# Reviewing a minibinder against a Bacillota HTH La-type RNA-binding domain-containing protein

This site mixes exposed leucines with charged side chains along a helix and the adjoining loop. A binder has to cover the greasy groups while leaving the charges and polar backbone either paired or open to water. The target was an HTH La-type RNA-binding domain-containing protein from Bacillota, possibly a single domain of it, and the binder was an 85-residue miniprotein. Nothing was measured: all structures and effects on binding were computed.

Target sequence: MDLKEDIISKIIEISKEHQEIEKVILFGSRARGDNSTKSDIDLAVYANKSIYSFIEDVELNIRTLLEFDFSDMNLVKDEFFIEQVKNDGVVLYEKC

Starting binder: SSPVEYALQFLERHATSDLGRELLRLFREAVSIAREKGIDIDTYSRRIAYYAEKAVRAKSPAESAVLWNMGIRIAQMVISILRDN

The predicted pose of the binder on its target:
């Protein structure tokens, strides 16, 4: 995994403030470690309702020029993608 | 047109309120620093345009003010990042 610790900490902090968020998984090149310095931050988000306010808070409060790419796992239907996220992703946050 | 040029043109045309003019001022500063340092701010330019467009289309002055302020927060953060690098 290749992501700055201050970004990881902020993702966790914001996730804790959002009761709708159940789990946040980093996936893609940064999770595999084959990213470039400009690679997107790919997040799979598990929630019990809309993740729109979580997305806004992440984008407004995390100090980075990198682009976030959110997948709302309630809307994703591709079972292969879901399995790849579960198998190859790095769990950043899971609600107790 | 680039995300930077689009956002500038949109703000110059539509930023008629005090909050809109403040966003334009901040975004012009961010663009100036980014160009001087050769730093790509396309992601933030798209985000700023997004909030500006929503602020213009907002159904109430209160909603519009919230959306303009979201853009202002983004522009302030971008300036801060650019000055630190």
């Amino acid at each position: 995994m290749d992501l700055k610790e201050d970004i990881i900490s902020k993702i966790i902090e914001i996730s804790k403030e959002h009761q709708e968020i159940e789990k946040v998984i980093l996936f893609g090149s940064r999770a595999r470690g084959d990213n470039s310095t400009k690679s997107d931050i790919d997040l799979a988000v598990y929630a019990n309702k809309s993740i729109y306010s979580f997305i806004e808070d992440v984008e407004l409060n995390i100090r980075t020029l990198l682009e976030f790419d959110f997948s709302d796992m309630n809307l994703v239907k591709d079972e292969f993608f879901i399995e790849q996220v579960k198998n190859d992703g790095v769990v950043l946050y899971e609600k107790c | 047109s680039s995300p930077v040029e689009y956002a500038l043109q949109f703000l110059e045309r539509h930023a008629t309120s005090d909050l809109g003019r403040e966003l334009l001022r901040l975004f012009r500063e961010a663009v100036s620093i980014a160009r001087e340092k050769g730093i790509d701010i396309d992601t933030y330019s798209r985000r700023i345009a997004y909030y500006a467009e929503k602020a213009v289309r907002a159904k109430s002055p209160a909603e519009s003010a919230v959306l303009w302020n979201m853009g202002i927060r983004i522009a302030q953060m971008v300036i801060s990042i650019l000055r630190d690098n």

## Trial 1: Y44A

Tyr44, on the binder's third helix, lay against target Thr64 and Leu65 and hydrogen-bonded to the Thr64 backbone. With alanine there, the modelled interface improved greatly, and the variant became the current lead. The backbone of Ala44 bonded to that of Leu65, binder Thr43 also bonded to the Leu65 backbone, and binder Asp40 paired with target Lys38. Removing the ring probably let the helix settle against the loop, outweighing some packing lost elsewhere.

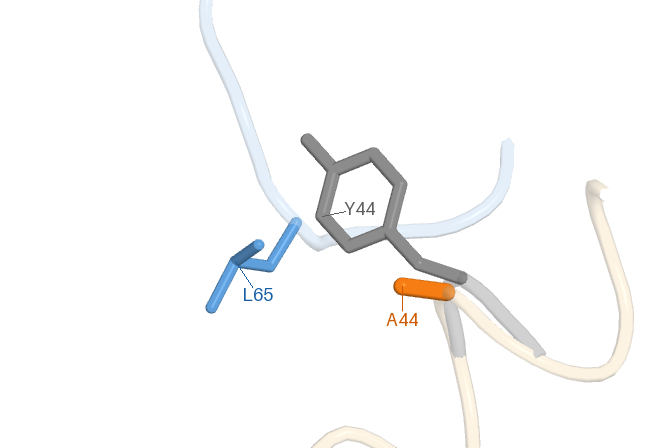
Y44A beside target Leu65, with the old binder laid onto the new pose, the old side chain gray, the new one orange and target residues blue. Each close-up shows one of several predicted models, with close polar atoms joined by dashes; only those that persist from model to model count as bonds in the text.

## Trial 2: M70L

Leucine replaced Met70, which reached from the binder's fourth helix to target Glu56, Glu59 and Leu60. Predicted binding was about the same, and methionine stayed. Leu70 touched only Leu60, suggesting that contact with the glutamates added little here.

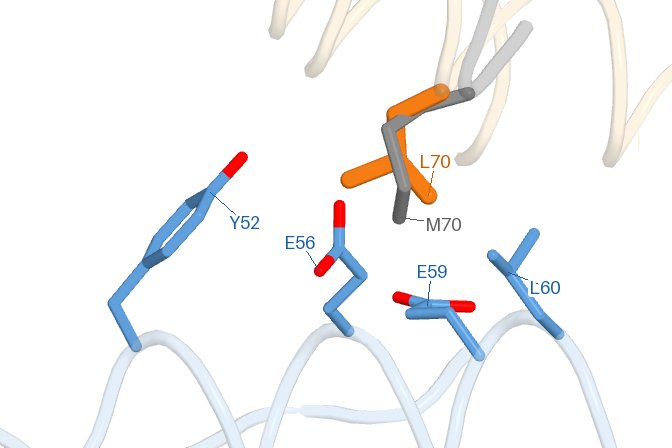
M70L with target Glu56, Glu59 and Leu60.

## Trial 3: I81Y

Binder Ile81, on the fourth helix, rested against target Arg63, Thr64 and Leu65. The swap to tyrosine was predicted to impair binding severely. Tyr81 lost Thr64, and binder Ile74 and Met77 also gave up target contacts. The ring may have fitted the loop poorly and shifted the helix.

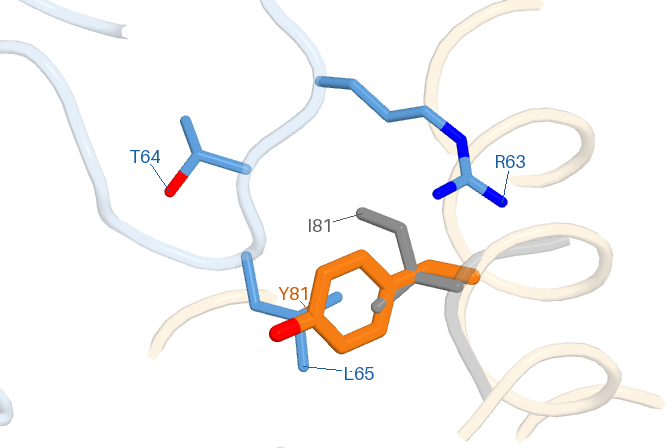
I81Y with target Arg63, Thr64 and Leu65.

## Trial 4: Y51N

Binder Tyr51, on the third helix, leaned on target Glu59 and hydrogen-bonded to it. The asparagine variant was a far poorer predicted binder. Asn51 made no lasting contact, and the binder lost its bonds to the target's Leu65 backbone and its salt bridge to Glu67. Asparagine was probably too short to support this end of the helix.

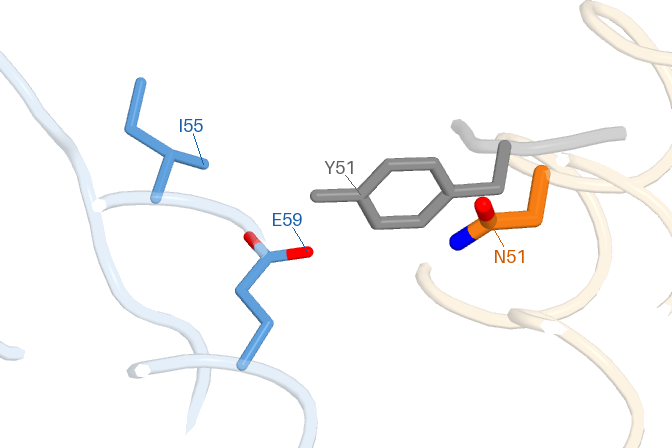
Y51N near target Ile55 and Glu59.

## Trial 5: I81A

This swap shortened binder Ile81, which touched target Arg63, Thr64 and Leu65, to alanine. The variant was far inferior by the score. It could not be placed reliably on the target, perhaps because a methyl group covered too little of the loop.

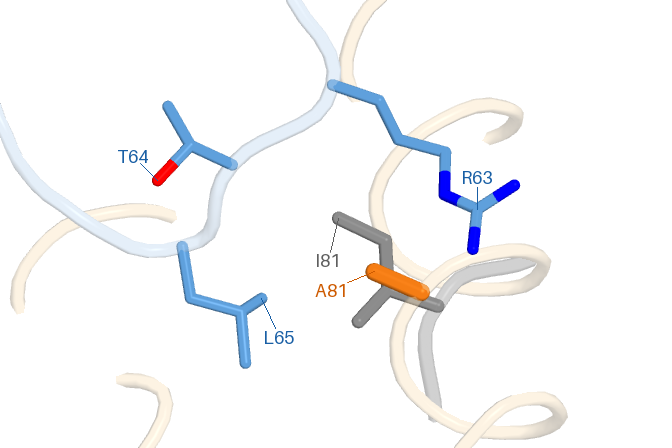
I81A beside target Arg63, Thr64 and Leu65.

## Trial 6: R47I, Y51L and M70L

Binder Arg47 became isoleucine, while Tyr51 and Met70 became leucines. Arg47 had formed a salt bridge with target Glu59 and bonded to the backbone of Glu59, Thr64 and Leu66; the other two had also touched Glu59.

The combination was predicted to bind much worse, and no dependable arrangement emerged. M70L alone had been neutral, so suspicion fell on the other swaps, whose effects could not be separated.

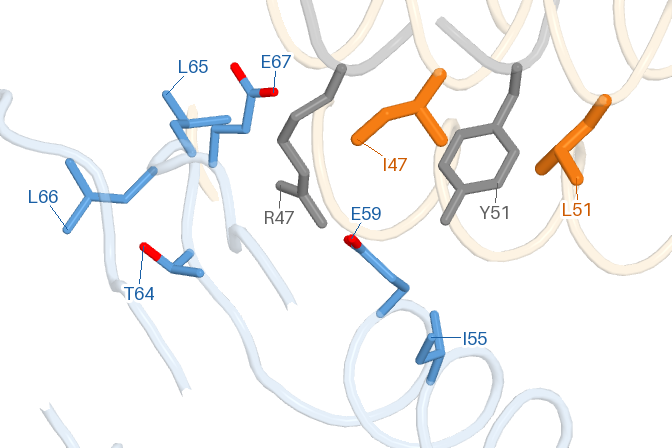
R47I and Y51L with target Ile55, Glu59 and Thr64 through Glu67.

## Trial 7: V78I

Val78, on the binder's fourth helix, touched target Leu65. Extending it to isoleucine was predicted to improve binding, and the swap joined Y44A in the current lead. Ile78 kept that contact, while binder Arg46 gained a salt bridge to the target's Asp40. The extra carbon plausibly fitted more snugly against the leucine.

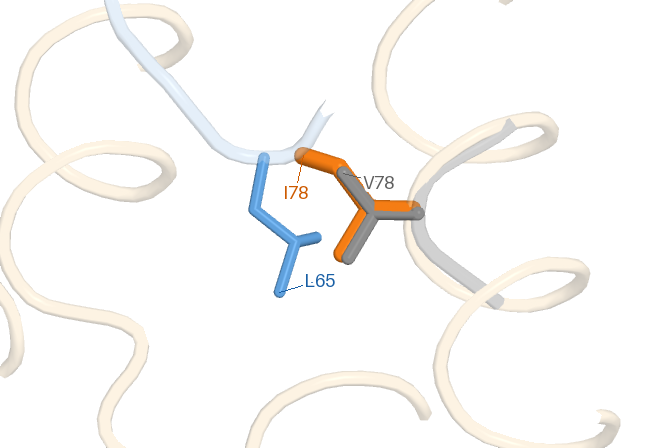
V78I beside target Leu65.

## Trial 8: Y51W

Tryptophan replaced binder Tyr51, the packing and hydrogen-bonding partner of target Glu59. The variant was about level by the score and was not kept. Trp51 lay against target Ile55 and Glu59 without the hydrogen bond. Together with Y51N, this suggested that a broad ring mattered more than the hydroxyl.

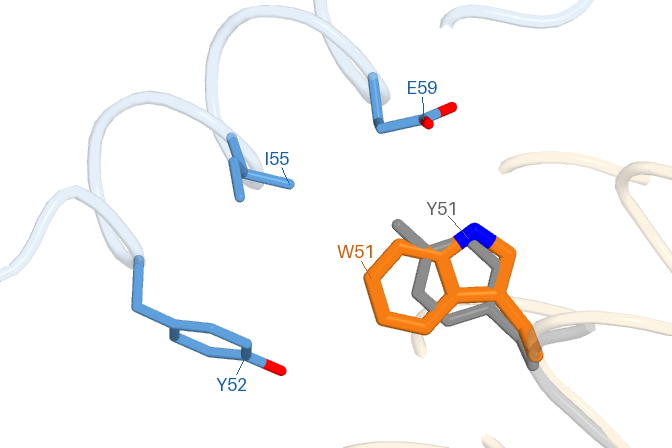
Y51W with target Tyr52, Ile55 and Glu59.

## Trial 9: I81Q

Glutamine took the place of binder Ile81 against target Arg63, Thr64 and Leu65. The modelled interface deteriorated sharply, leaving the binder's position uncertain. A polar amide was probably a poor substitute for hydrocarbon beside Leu65.

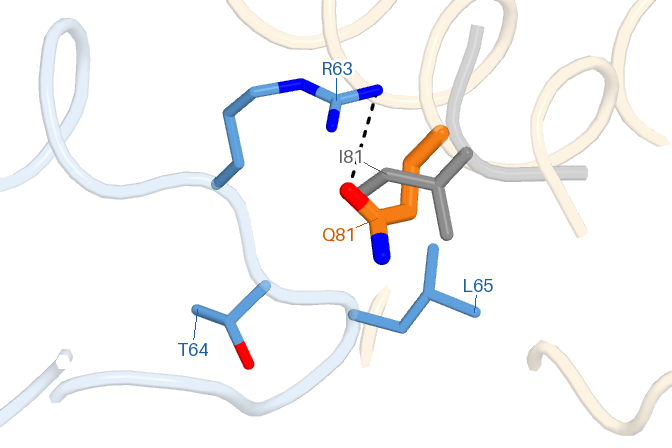
I81Q near target Arg63, Thr64 and Leu65.

## Trial 10: R73W

Arg73, on the binder's fourth helix, rested on target Leu60. With tryptophan instead, the design was predicted to bind worse. Trp73 still touched Leu60, so the contacts did not explain the decline.

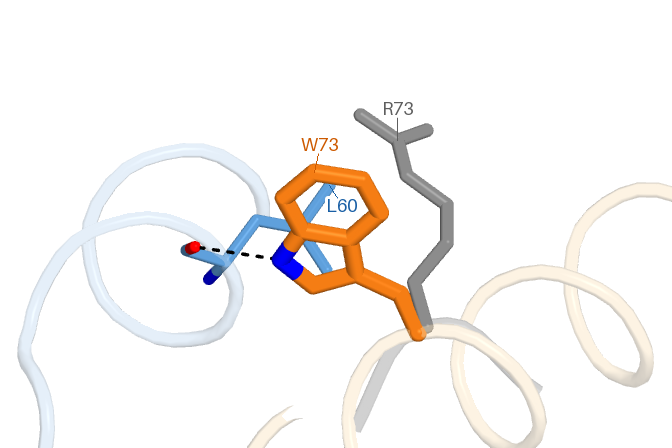
R73W beside target Leu60.

## Trial 11: I78E

Binder Ile78, in contact with target Leu65, was changed to glutamate. The result was a much poorer predicted binder with no reliable placement. Burying a charge against leucine was likely costly where the nonpolar valine and isoleucine had both fitted.

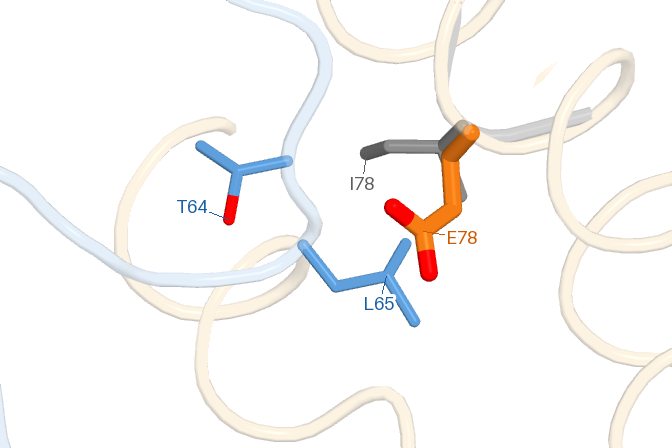
I78E with target Thr64 and Leu65, the variant laid onto the earlier design's pose.

## Trial 12: I81K

Lysine was tried in place of binder Ile81, which covered target Arg63, Thr64 and Leu65. This was predicted to impair binding greatly, and the binder found no well-defined position. Lost branched packing and a positive charge near Arg63 may both have contributed.

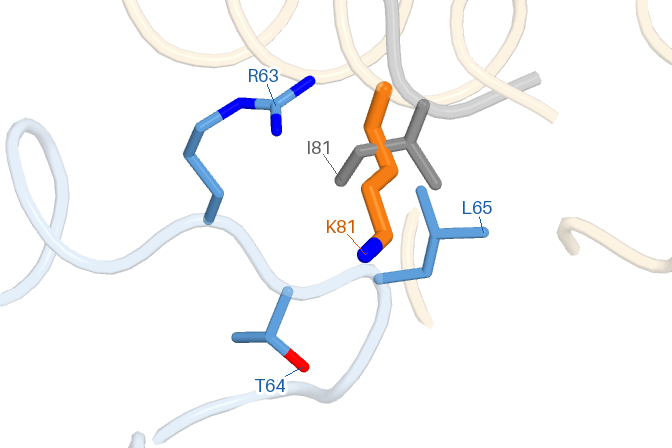
I81K with target Arg63, Thr64 and Leu65.

## Trial 13: R47Y

Binder Arg47, on the third helix, paired with target Glu59, bonded to target backbone and lay against Glu67. The tyrosine variant was far inferior by the score. Tyr47 touched Glu59 and bonded to the backbone of target Phe68, but the original polar network disappeared, as did the bond from binder Thr43 to target Leu65. A neutral ring with one hydroxyl probably could not replace arginine's charge and multiple hydrogen-bond donors.

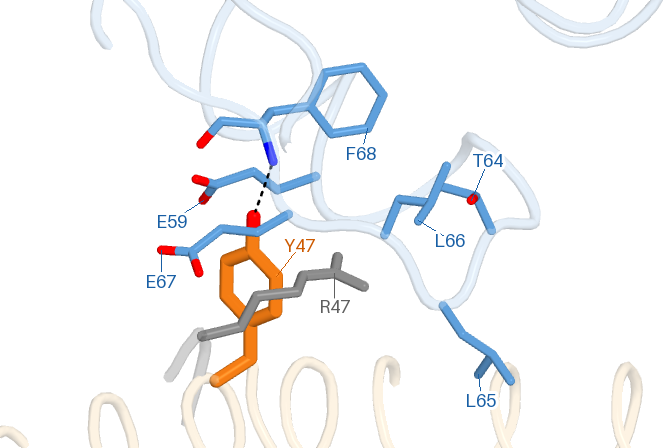
R47Y with target Glu59 and Thr64 through Phe68.

## Trial 14: D40M, A44V and I81Y

Methionine replaced binder Asp40, a loop residue paired with target Lys38. Valine replaced binder Ala44 at target Leu65, and tyrosine replaced binder Ile81 on the same target loop. The modelled interface deteriorated greatly, and no trustworthy arrangement remained. I81Y had already been damaging alone, so little could be concluded about the other swaps.

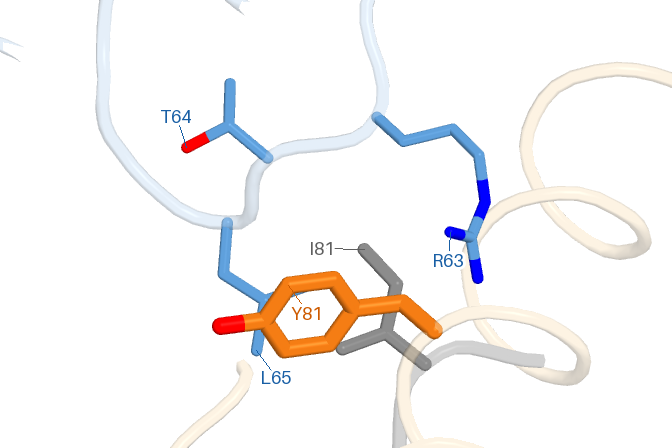
I81Y alongside target Arg63, Thr64 and Leu65.

## Trial 15: T43G, Y50K and V66H

Binder Thr43, Tyr50 and Val66 became glycine, lysine and histidine. Thr43 had touched target Lys38 and bonded to the Leu65 backbone, Tyr50 had lacked a consistent partner, and Val66 had only grazed target Glu56.

This design was a better predicted binder, and all three swaps entered the current lead. Gly43 made only faint contact, Lys50 formed a salt bridge with target Glu59, and His66 lay against Glu56 and hydrogen-bonded to it. Binder Tyr51 lost its hydrogen bond to Glu59. A closer match to the acidic helix may have helped, but no swap could be credited alone.

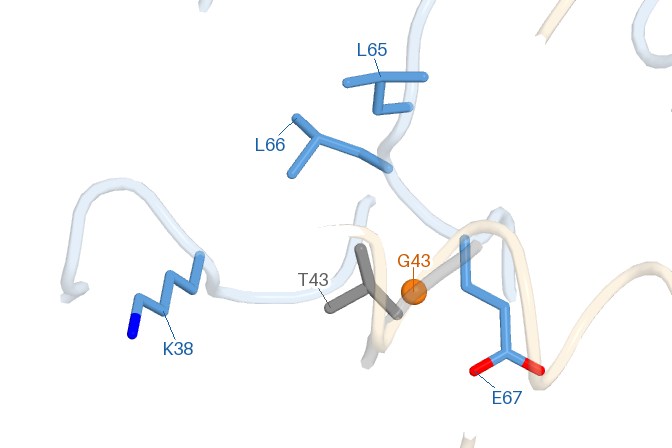
T43G with target Lys38, Leu65, Leu66 and Glu67.

## Trial 16: K50E

This swap reversed the charge of binder Lys50, which had paired with target Glu59. Predicted binding hardly changed, and lysine stayed. Glu50 lost the salt bridge and sat near the similarly charged target Glu67, while binder Ile41 gained contact with target Leu65. The Lys50 bridge therefore seemed unlikely to explain the preceding gain.

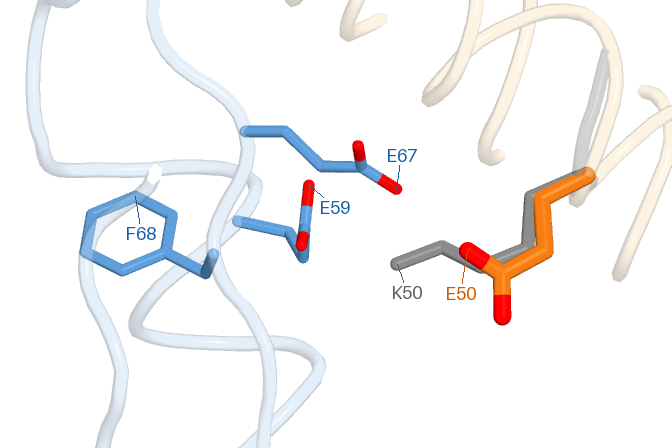
K50E near target Glu59, Glu67 and Phe68.

## Trial 17: I81G

Glycine removed the side chain that binder Ile81 had laid against target Arg63, Thr64 and Leu65. The variant was predicted to bind far worse. Gly81 merely brushed Arg63, and binder Arg47 lost its bond to the backbone of target Leu66. Like the other swaps here, this pointed to a need for a medium-sized nonpolar group.

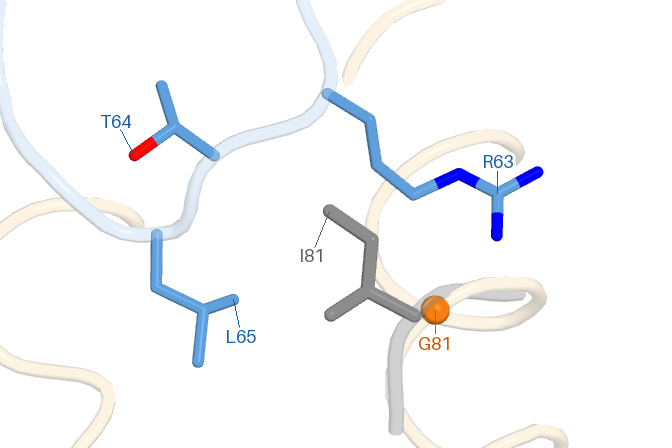
I81G with target Arg63, Thr64 and Leu65.

## The best design and what the target wants

The design from trial 15 ranked highest. It carried T43G, Y44A, Y50K, V66H and V78I, had a confidently modelled interface, and was predicted to bind far better than the start.

Final binder: SSPVEYALQFLERHATSDLGRELLRLFREAVSIAREKGIDIDGASRRIAKYAEKAVRAKSPAESAHLWNMGIRIAQMIISILRDN

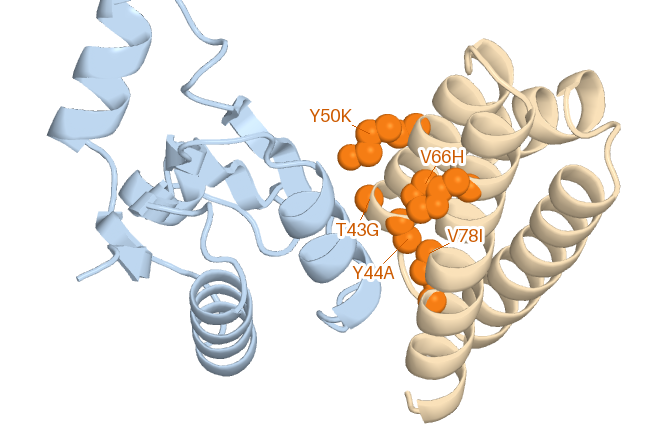
The final complex, with the target pale blue, the binder pale orange and side chains that differ from the start as orange spheres.

The predictions favored a close fit around target Leu65: a small residue at binder position 44, allowing the backbones to bond, and branched nonpolar isoleucines at 78 and 81. At target Glu59 they favored binder Arg47, which also bonded to the loop backbone, and an aromatic ring at 51. Around this core, binder Met70, Arg73 and Met77 covered target Leu60. Binder Asp40, Arg46 and Asp84 paired with target Lys38, Glu67 and Arg63, respectively, and binder His66 bonded to target Glu56, though none of these pairs was tested alone.

Leucine at binder position 70, tryptophan at 51 and either charge at 50 were tolerated. The predictions argued against tyrosine at 44 or 47, a short polar residue at 51, tryptophan at 73, an acid at 78, and every smaller, aromatic, polar or charged replacement tried for Ile81.